# Side-chain substitutions in a minibinder against a metallophosphoesterase

The target is a metallophosphoesterase from Pseudomonadota.

Target sequence: MLGFFRKRRDPTPPTIPPSTPPGTRIYAVGDIHGRYDLLLALQEKILADATEQANVHKIAIYLGDYIDRGPDSRKVVEHLHSNPLPDFTSIHLMGNHEQSMLRFIRTPEHHANWLQFGGLATLTSYGVGSSALGSDTELIQMARELEMQIPEPERVFLERLETYRVFGDYLFVHAGIRPGRPLESQEVEDLFWIREDFLRHTKPYSHVVVHGHHVTEEPVVRDNRIGIDTGAFATGCLTCLVLDGEARRFIDTREPETID

Starting minibinder: MTLKVKLNGKEFTFNVKNDKDLKRYARRLFLEFMDAMEDLLYKGISGGKLSLDFDSDSDSEDSEELKKNFLRYFLSFLDKFFFENILRRFQ

The predicted pose of the binder on its target:
């Protein structure tokens, strides 16, 4: 019954391996969540790796979730804004935690849930006192104080975080995309919050999606996506995906003979 | 020995061979709990509740001690997260 209801041969076209733009190396960094110590350690490794090839265009792209949960959100934001890796093009995406903080600053009485999923750590890092059982008046006061404690250049930096970026055959985004929608029609909430609908989808997109948001013990590589959130705030493992032409590899903050 | 854990309707089966495995699996469950809590709070409580149910492949005293030690590790991850968020404000 070979080919009874099909053509004699399935004309599957050859797959062209995904690639970065010519002469371009990309360093994509997963969720940091206030681990300034891990950010510094990872950037040291990125810089050392990059010096081995002086003649490439180097991109560092940070996938969002810089704040919350970990202890040093303020320092992470300050560092990303003020101390970019030298001779890199640095791209900073917005995560759902940055979106939540900005919404809390603007309308705190409607976004108090942020305090419950990591925002107290961020308030603490900026020296903002908090009440766990805040009235609307207390929430408004906390939001006002937080806005005052964030230097204006860093507030502008946070407000201008990008929603996604494309380089070559790769799409970089915090959470993912909704299957079946063109990139330009994606809902902003999906770009920052999607989980199972994106993670379960196995068919190709127009790009291979590099994302964070969903925590795994090791990076996840599928035909259509690469997940690099390795839970740094709890594991001590901050992961970087290195893309260079068709080549893919990982750098992380674990020491050789890892102890965790 | 196996430990079965249900978090918010999602089942996990852990094959525990030693204490290092136990700690690692408790950390994984903690990370899943954090994601589940975040999603619940984002959706505005129209969703479910967070629940943890434990089961094992036997009702022995060793099985009960395994559950206790797993829970101790899980709660220590929660406690460490809470401690870091509170005490860091005084530094």
């Amino acid at each position: 019954m070979l080919g009874f209801f099909r053509k004699r041969r399935d004309p599957t076209p050859p797959t062209i391996p995904p690639s970065t733009p010519p002469g371009t190396r990309i360093y994509a960094v997963g969720d940091i969540h206030g681990r300034y110590d891990l950010l510094l350690a990872l950037q040291e490794k990125i810089l050392a790796d990059a010096t081995e090839q002086a003649n490439v265009h180097k991109i560092a792209i940070y996938l969002g979730d810089y704040i919350d949960r970990g202890p040093d959100s303020r320092k992470v934001v300050e560092h990303l804004h003020s101390n970019p890796l030298p001779d890199f093009t640095s791209i900073h995406l917005m995560g759902n935690h940055e979106q939540s903080m900005l919404r809390f600053i603007r309308t705190p009485e409607h976004h108090a849930n942020w305090l419950q999923f990591g925002g107290l750590a961020t308030l603490t890092s900026y020296g903002v006192g908090s009440s766990a059982l805040g009235s609307d008046t207390e929430l408004i006061q906390m939001a006002r104080e937080l806005e005052m404690q964030i230097p204006e250049p860093e507030r502008v930096f946070l407000e201008r975080l990008e929603t996604y970026r494309v380089f070559g055959d790769y799409l970089f985004v915090h959470a993912g995309i909704r299957p079946g929608r063109p990139l330009e029609s994606q809902e902003v909430e999906d770009l920052f919050w999607i989980r199972e609908d994106f993670l379960r989808h196995t068919k190709p997109y127009s790009h291979v999606v590099v994302h964070g948001h969903h925590v795994t013990e090791e990076p996840v590589v599928r035909d259509n996506r690469i997940g690099i959130d390795t839970g740094a705030f709890a594991t001590g493992c901050l992961t970087c995906l290195v893309l260079d032409g068709e080549a893919r590899r990982f750098i992380d903050t674990r020491e050789p003979e890892t102890i965790d | 020995m196996t430990l079965k854990v249900k978090l918010n309707g999602k089942e996990f089966t852990f094959n525990v061979k030693n204490d290092k495995d136990l700690k690692r699996y408790a950390r994984r469950l903690f990370l899943e709990f954090m994601d589940a809590m975040e999603d619940l709070l984002y959706k505005g409580i129209s969703g479910g509740k967070l629940s943890l149910d434990f089961d094992s492949d036997s009702d022995s005293e060793d099985s009960e001690e395994l559950k206790k030690n797993f829970l101790r590790y899980f709660l220590s991850f929660l406690d460490k997260f809470f401690f870091e968020n509170i005490l860091r404000r005084f530094q």

All structures and binding effects described here are computed, and would need confirming by experiment.

## Along the binder's first helix

Round 1 introduces R28L+Y42H, and the design ranks better than the start. Binder Y42 only rests against target W193, whereas H42 keeps that contact and hydrogen-bonds to target E189. Position 28 grazes target E217 with either side chain. The histidine, a ring that can also donate a hydrogen bond, is the likelier cause, though it is not tested alone. Both substitutions enter the baseline, the best design so far.

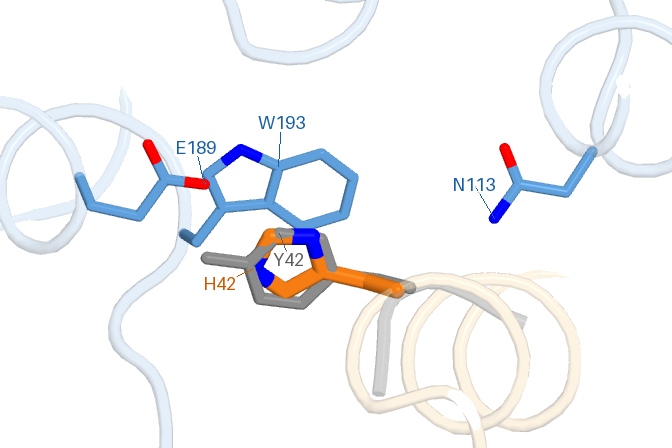
Y42H beside target N113, E189 and W193, with the old side chain gray, the new one orange and target residues blue. Only one of the repeated predictions is pictured each time, with dashes for its possible hydrogen bonds; the discussion ignores those that don't recur across predictions.

With M34D, round 2 ranks about level with the baseline. The methionine lies against target R69, and the aspartate forms a salt bridge with it instead. The cost of stripping water from the charges may offset their attraction. The baseline keeps M34.

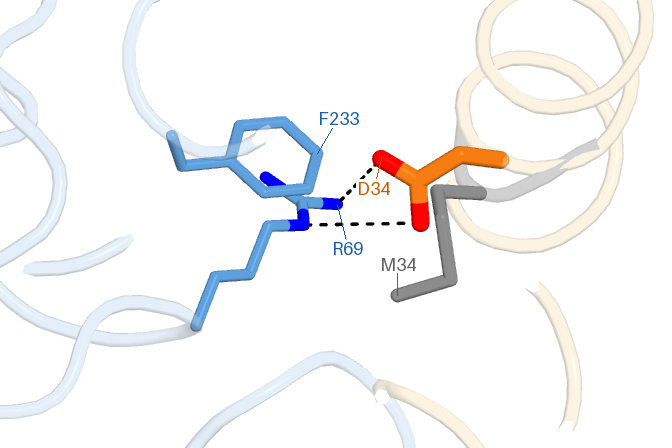
M34D with target R69 and F233.

Round 3, L31M+D39E+L41V+R88E, comes out behind in the prediction. Binder M31 extends the leucine's contacts to target T235, but E39 loses the salt bridge to target R195, the shorter V41 gives up target Q116 and a backbone hydrogen bond to N113, and E88 leaves target P71. The binder also shifts. These losses plausibly outweigh the gain, and the set is dropped.

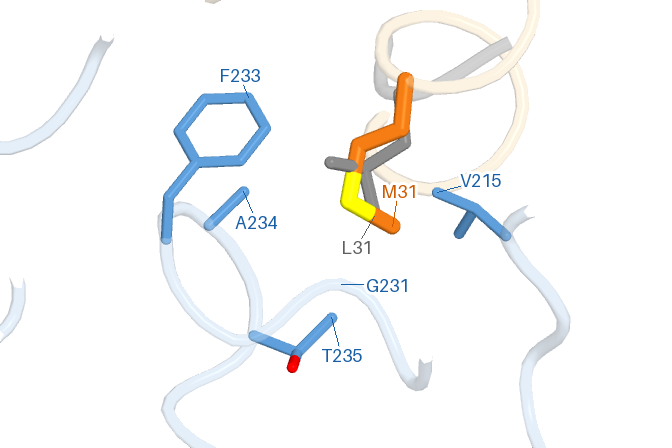
L31M among target V215, G231, F233, A234 and T235.

## The second helix and the margins of the interface

S76K+F81Y leaves the score essentially unchanged in round 4. Position 76, in the second helix, makes no lasting contact either way. Binder F81 touches target R69, while Y81 lies against target F233 and A234 and hydrogen-bonds to the F233 backbone. This looks like an even exchange, and neither substitution is kept.

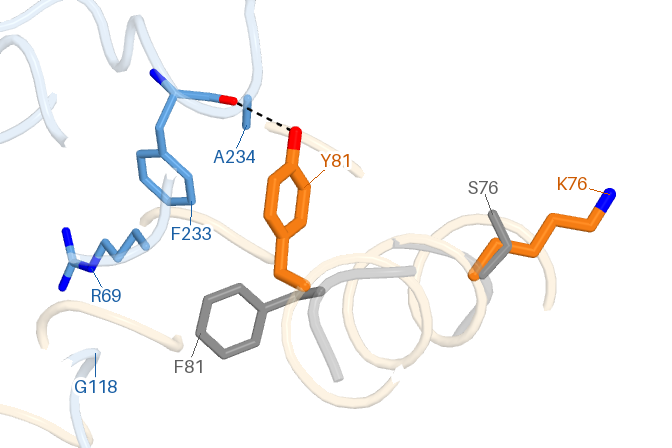
F81Y and S76K, with target R69, G118, F233 and A234.

Round 5 tries M37Y+L41H in the first helix and ties with the baseline. Where methionine only brushes target Q116 and F117, Y37 settles against both and hydrogen-bonds to Q116. Binder H41 reproduces the leucine's contacts. Binder F30 loses target A234, which may cancel any gain, and the pair is set aside.

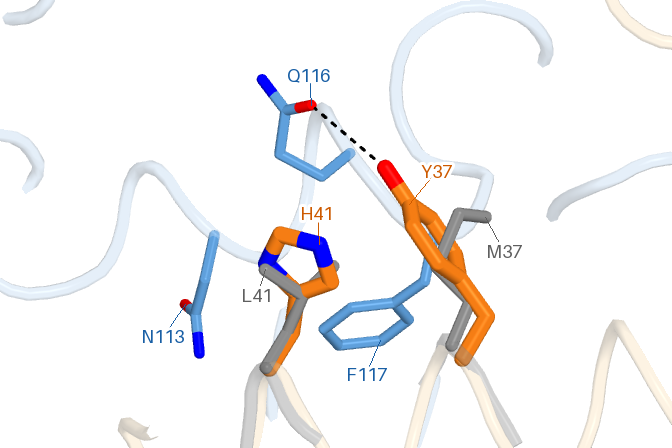
L41H and M37Y next to target N113, Q116 and F117.

In round 6, K23Y makes no appreciable difference to the ranking. Neither side chain at this first-helix position engages the target, so the baseline retains lysine.

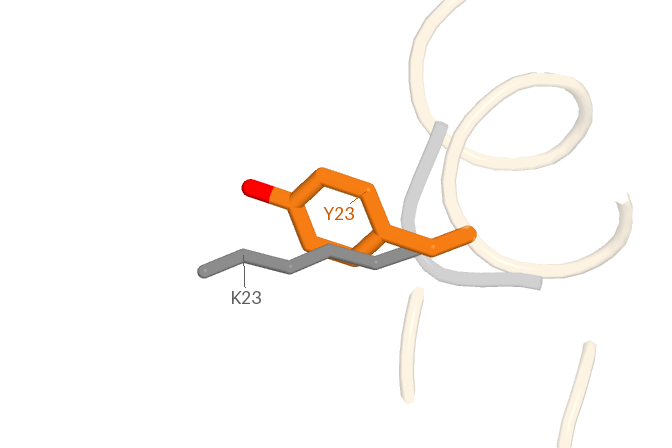
K23Y, with no target residue near enough to draw.

K20L+D35Q+L78A+N85F, in round 7, also ranks about the same. Binder Q35 trades the aspartate's salt bridges with target R69 and R195 for hydrogen bonds to R195, H214 and the V215 backbone, suggesting that a longer polar side chain can compensate for lost charge. In the third helix, F85 gives up target A121 and only skims Q116. Positions 20 and 78 stay out of contact. The binder repositions, and nothing is carried forward.

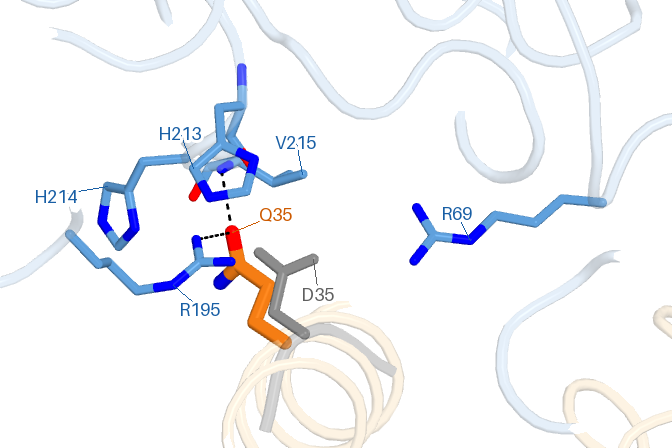
D35Q with target R69, R195, H213, H214 and V215.

Round 8 combines H42R+F81T+N85Q+R89W and is far inferior by the score. Binder R42 keeps target W193 but loses E189, despite its complementary charge. The small T81 no longer reaches target R69, Q85 leaves target A121, and W89 forfeits the arginine's hydrogen bonds to target L120 and T124. As the binder moves, its L31 also separates from target F233 and A234. No single loss can be blamed, and the baseline stands.

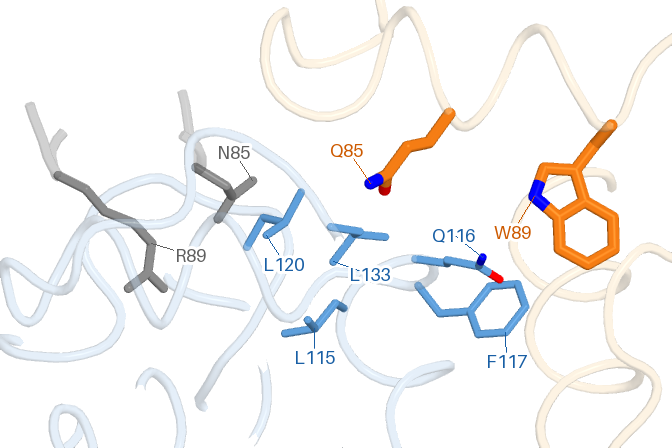
N85Q and R89W near target L115, Q116, F117, L120 and L133, with the old binder superimposed on the new pose.

## The pocket at target R69 and R195 and its surroundings

E38K alone makes round 9 rank far worse. Binder E38, in the first helix, forms salt bridges with target R69 and R195, hydrogen-bonds to N96 and H97, and nestles against F117 and W193. With lysine, the binder cannot be placed reliably at all. A positive charge between the arginines would presumably be repelled, and lysine cannot accept hydrogen bonds as a carboxylate does. The glutamate stays.

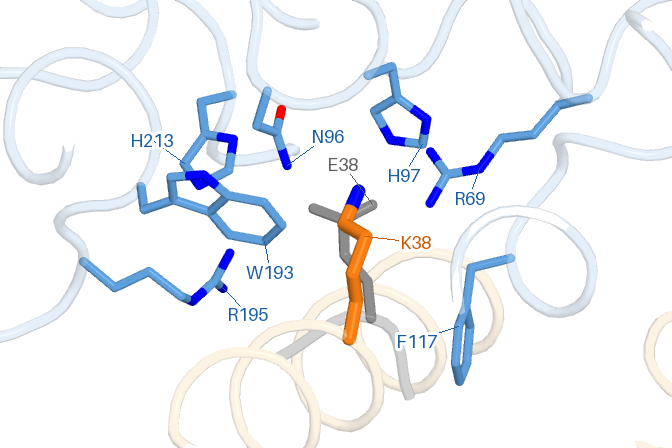
E38K at target R69, N96, H97, F117, W193, R195 and H213.

For R24L+F30M+E38Q+R88K, round 10, the prediction comes out far behind. Binder Q38 still touches target F117 and W193 but makes none of the glutamate's salt bridges or hydrogen bonds. Binder L24 loses the salt bridge to target E217, M30 scarcely reaches target F233, and K88 releases target P71. Together with round 9, this suggests that position 38 needs its negative charge, although the other substitutions may contribute. All are discarded.

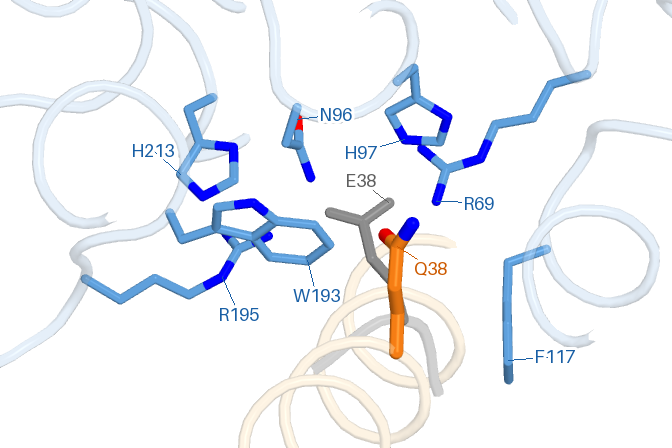
E38Q at target R69, N96, H97, F117, W193, R195 and H213.

Round 11 brings R27Y+F30L+L41M+R89Q and ranks much worse. Binder Y27 loses target T235, and L30 leaves the F233 and A234 surface that the larger aromatic ring covers. Binder M41 loses target Q116 and the backbone bond to N113, while Q89 turns to hydrogen-bond with target S130. Even the unchanged binder E38 loses its bonds to target N96 and R195, so weaker packing nearby may unsettle the charged anchor. The set is not adopted.

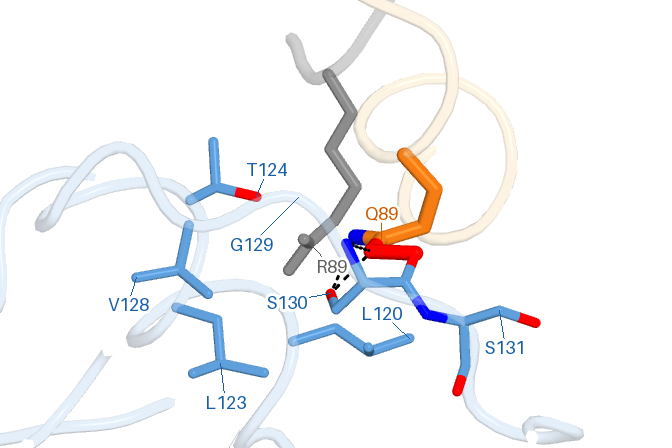
R89Q with target L120, L123, T124, V128, G129, S130 and S131.

K20L+F30P+D35A+N85R is likewise far inferior by the score in round 12. No dependable binding arrangement emerges, so there are no new contacts to read. Proline probably distorts the first helix while removing the ring that meets target F233, and alanine cannot replace the aspartate's salt bridges. The baseline is unchanged.

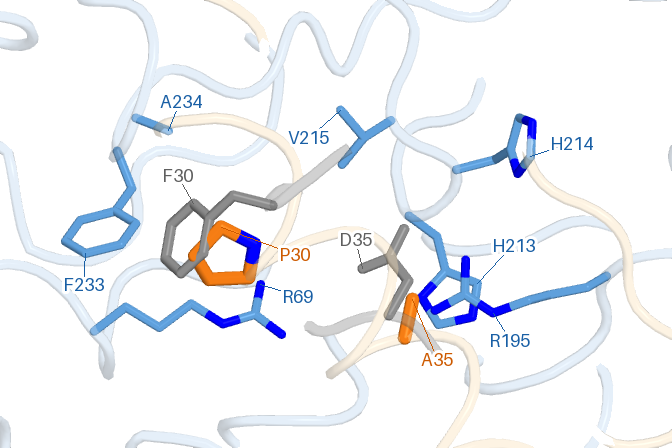
D35A and F30P, with target R69, R195, H213, H214, V215, F233 and A234.

## The binder's C-terminal region and its neighbours

Round 13 tests R89L, which ranks on a par with the baseline. The leucine abandons the arginine's contacts with target L120 and T124. These therefore seem dispensable, and their loss alone is unlikely to explain rounds 8 and 11. R89 is retained.

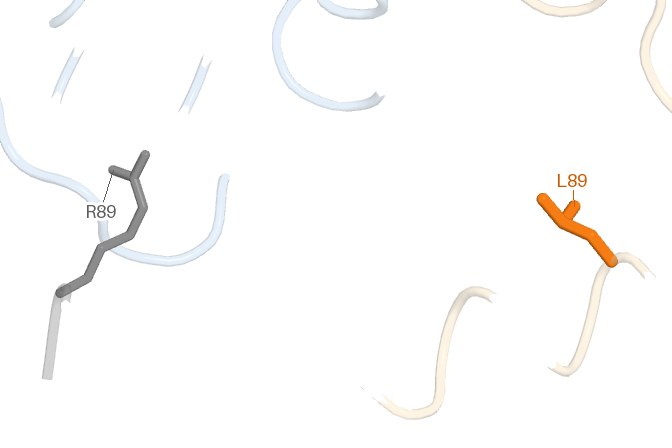
R89L, with the old binder superimposed on the new pose and no target residue within drawing range.

With K23Y+M34D+D35E+F83P, round 14 comes out ahead in the prediction. Binder E35 keeps the salt bridge to target R195 and reaches far enough to hydrogen-bond to H214 and the V215 backbone. It relinquishes target R69, which binder D34 now pairs with. In the loop before the third helix, P83 meets target L120 and A132, where phenylalanine had no lasting partner, and the binder shifts. Y23 remains out of contact. Since K23Y and M34D are each neutral alone, the gain probably comes from E35, P83 or the combination. All four join the baseline.

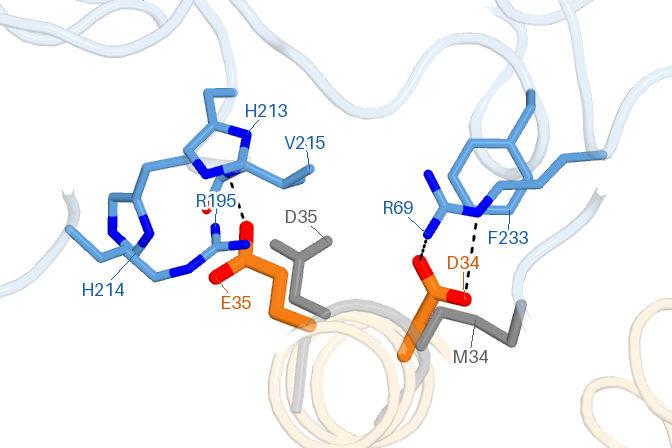
D35E and M34D with target R69, R195, H213, H214, V215 and F233.

M37H, in round 15, is superior by the score. The methionine has no lasting contact in this baseline, whereas histidine hydrogen-bonds to the backbone of target Q116. That bond plausibly explains the gain, even though binder P83 slips off target A132. Y37 also bonded to Q116 without a benefit, but alongside another substitution and in an earlier baseline, so the bond's geometry or context may matter. H37 is carried forward.

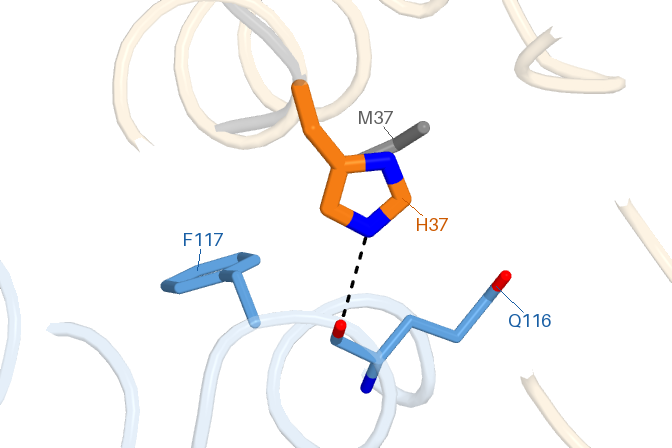
M37H beside target Q116 and F117.

Round 16, F90T, neither gains nor loses rank. Neither residue in the binder's tail holds onto the target, and neighbouring R89 loses a hydrogen bond to target Q116 without evident cost. F90 remains.

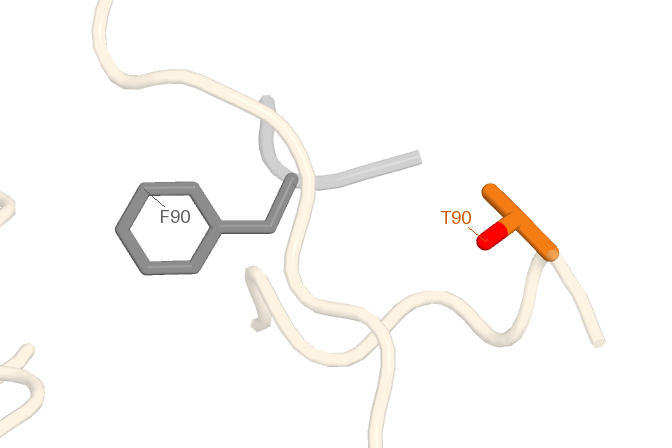
F90T, with the old binder superimposed on the new pose and no target residue close enough to show.

F54I scores much like the baseline in round 17. This position, in the binder's third strand, lies outside the interface with either side chain, and the substitution is not kept.

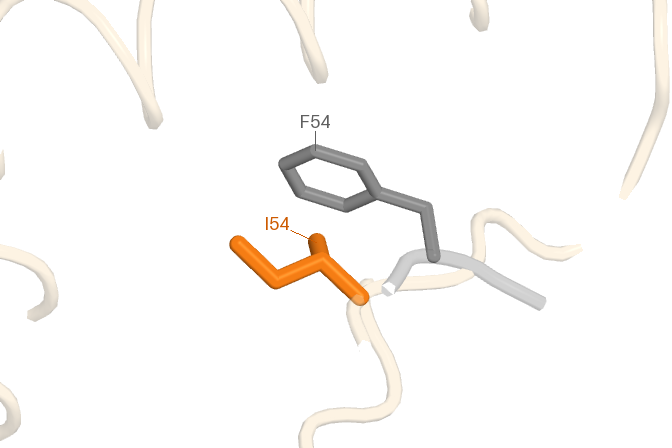
F54I, with no target residue near enough to draw.

## The interface as a whole

The best design is that of round 15, carrying K23Y+R28L+M34D+D35E+M37H+Y42H+F83P. It ranks far better than the start, and its interface is predicted with confidence.

Final minibinder: MTLKVKLNGKEFTFNVKNDKDLYRYARLLFLEFDEAHEDLLHKGISGGKLSLDFDSDSDSEDSEELKKNFLRYFLSFLDKFFPENILRRFQ

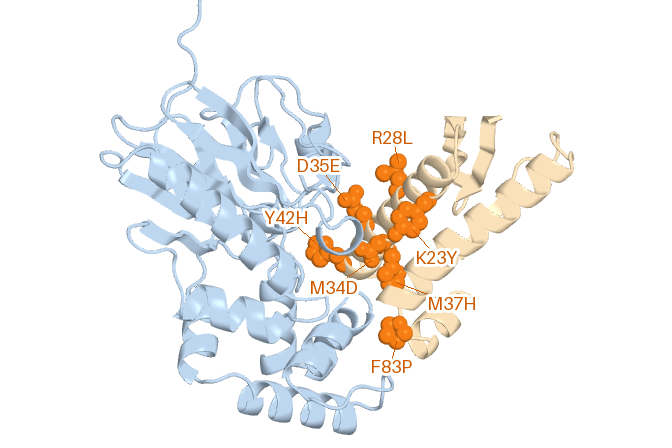
The final complex, with the target pale blue, the binder pale orange and side chains that differ from the start as orange spheres.

The predictions favor a first helix that presents acidic side chains to target R69 and R195. Binder E38 is the clearest requirement, flanked by D34, E35 and D39, although methionine serves equally well at 34 in the single comparison. Histidine is favored at 37, for the target Q116 backbone, and appears to suit 42, between target E189 and W193.

Around this polar centre, the better-ranked designs keep binder F30, L31 and F81 against the target's hydrophobic patch of V215, F233 and A234. They also keep L41 against target N113, Q116 and F117, R24 paired with target E217, and P83 beside target L120. Evidence for these comes from combined substitutions and is less certain. Binder positions 23, 54, 89 and 90 tolerate the changes tried singly.

Above all, the predictions disfavor a positive charge at binder position 38. With less certainty, they argue against neutralizing that glutamate, replacing F30, putting proline in the first helix, or shrinking the side chains at 41 and 81.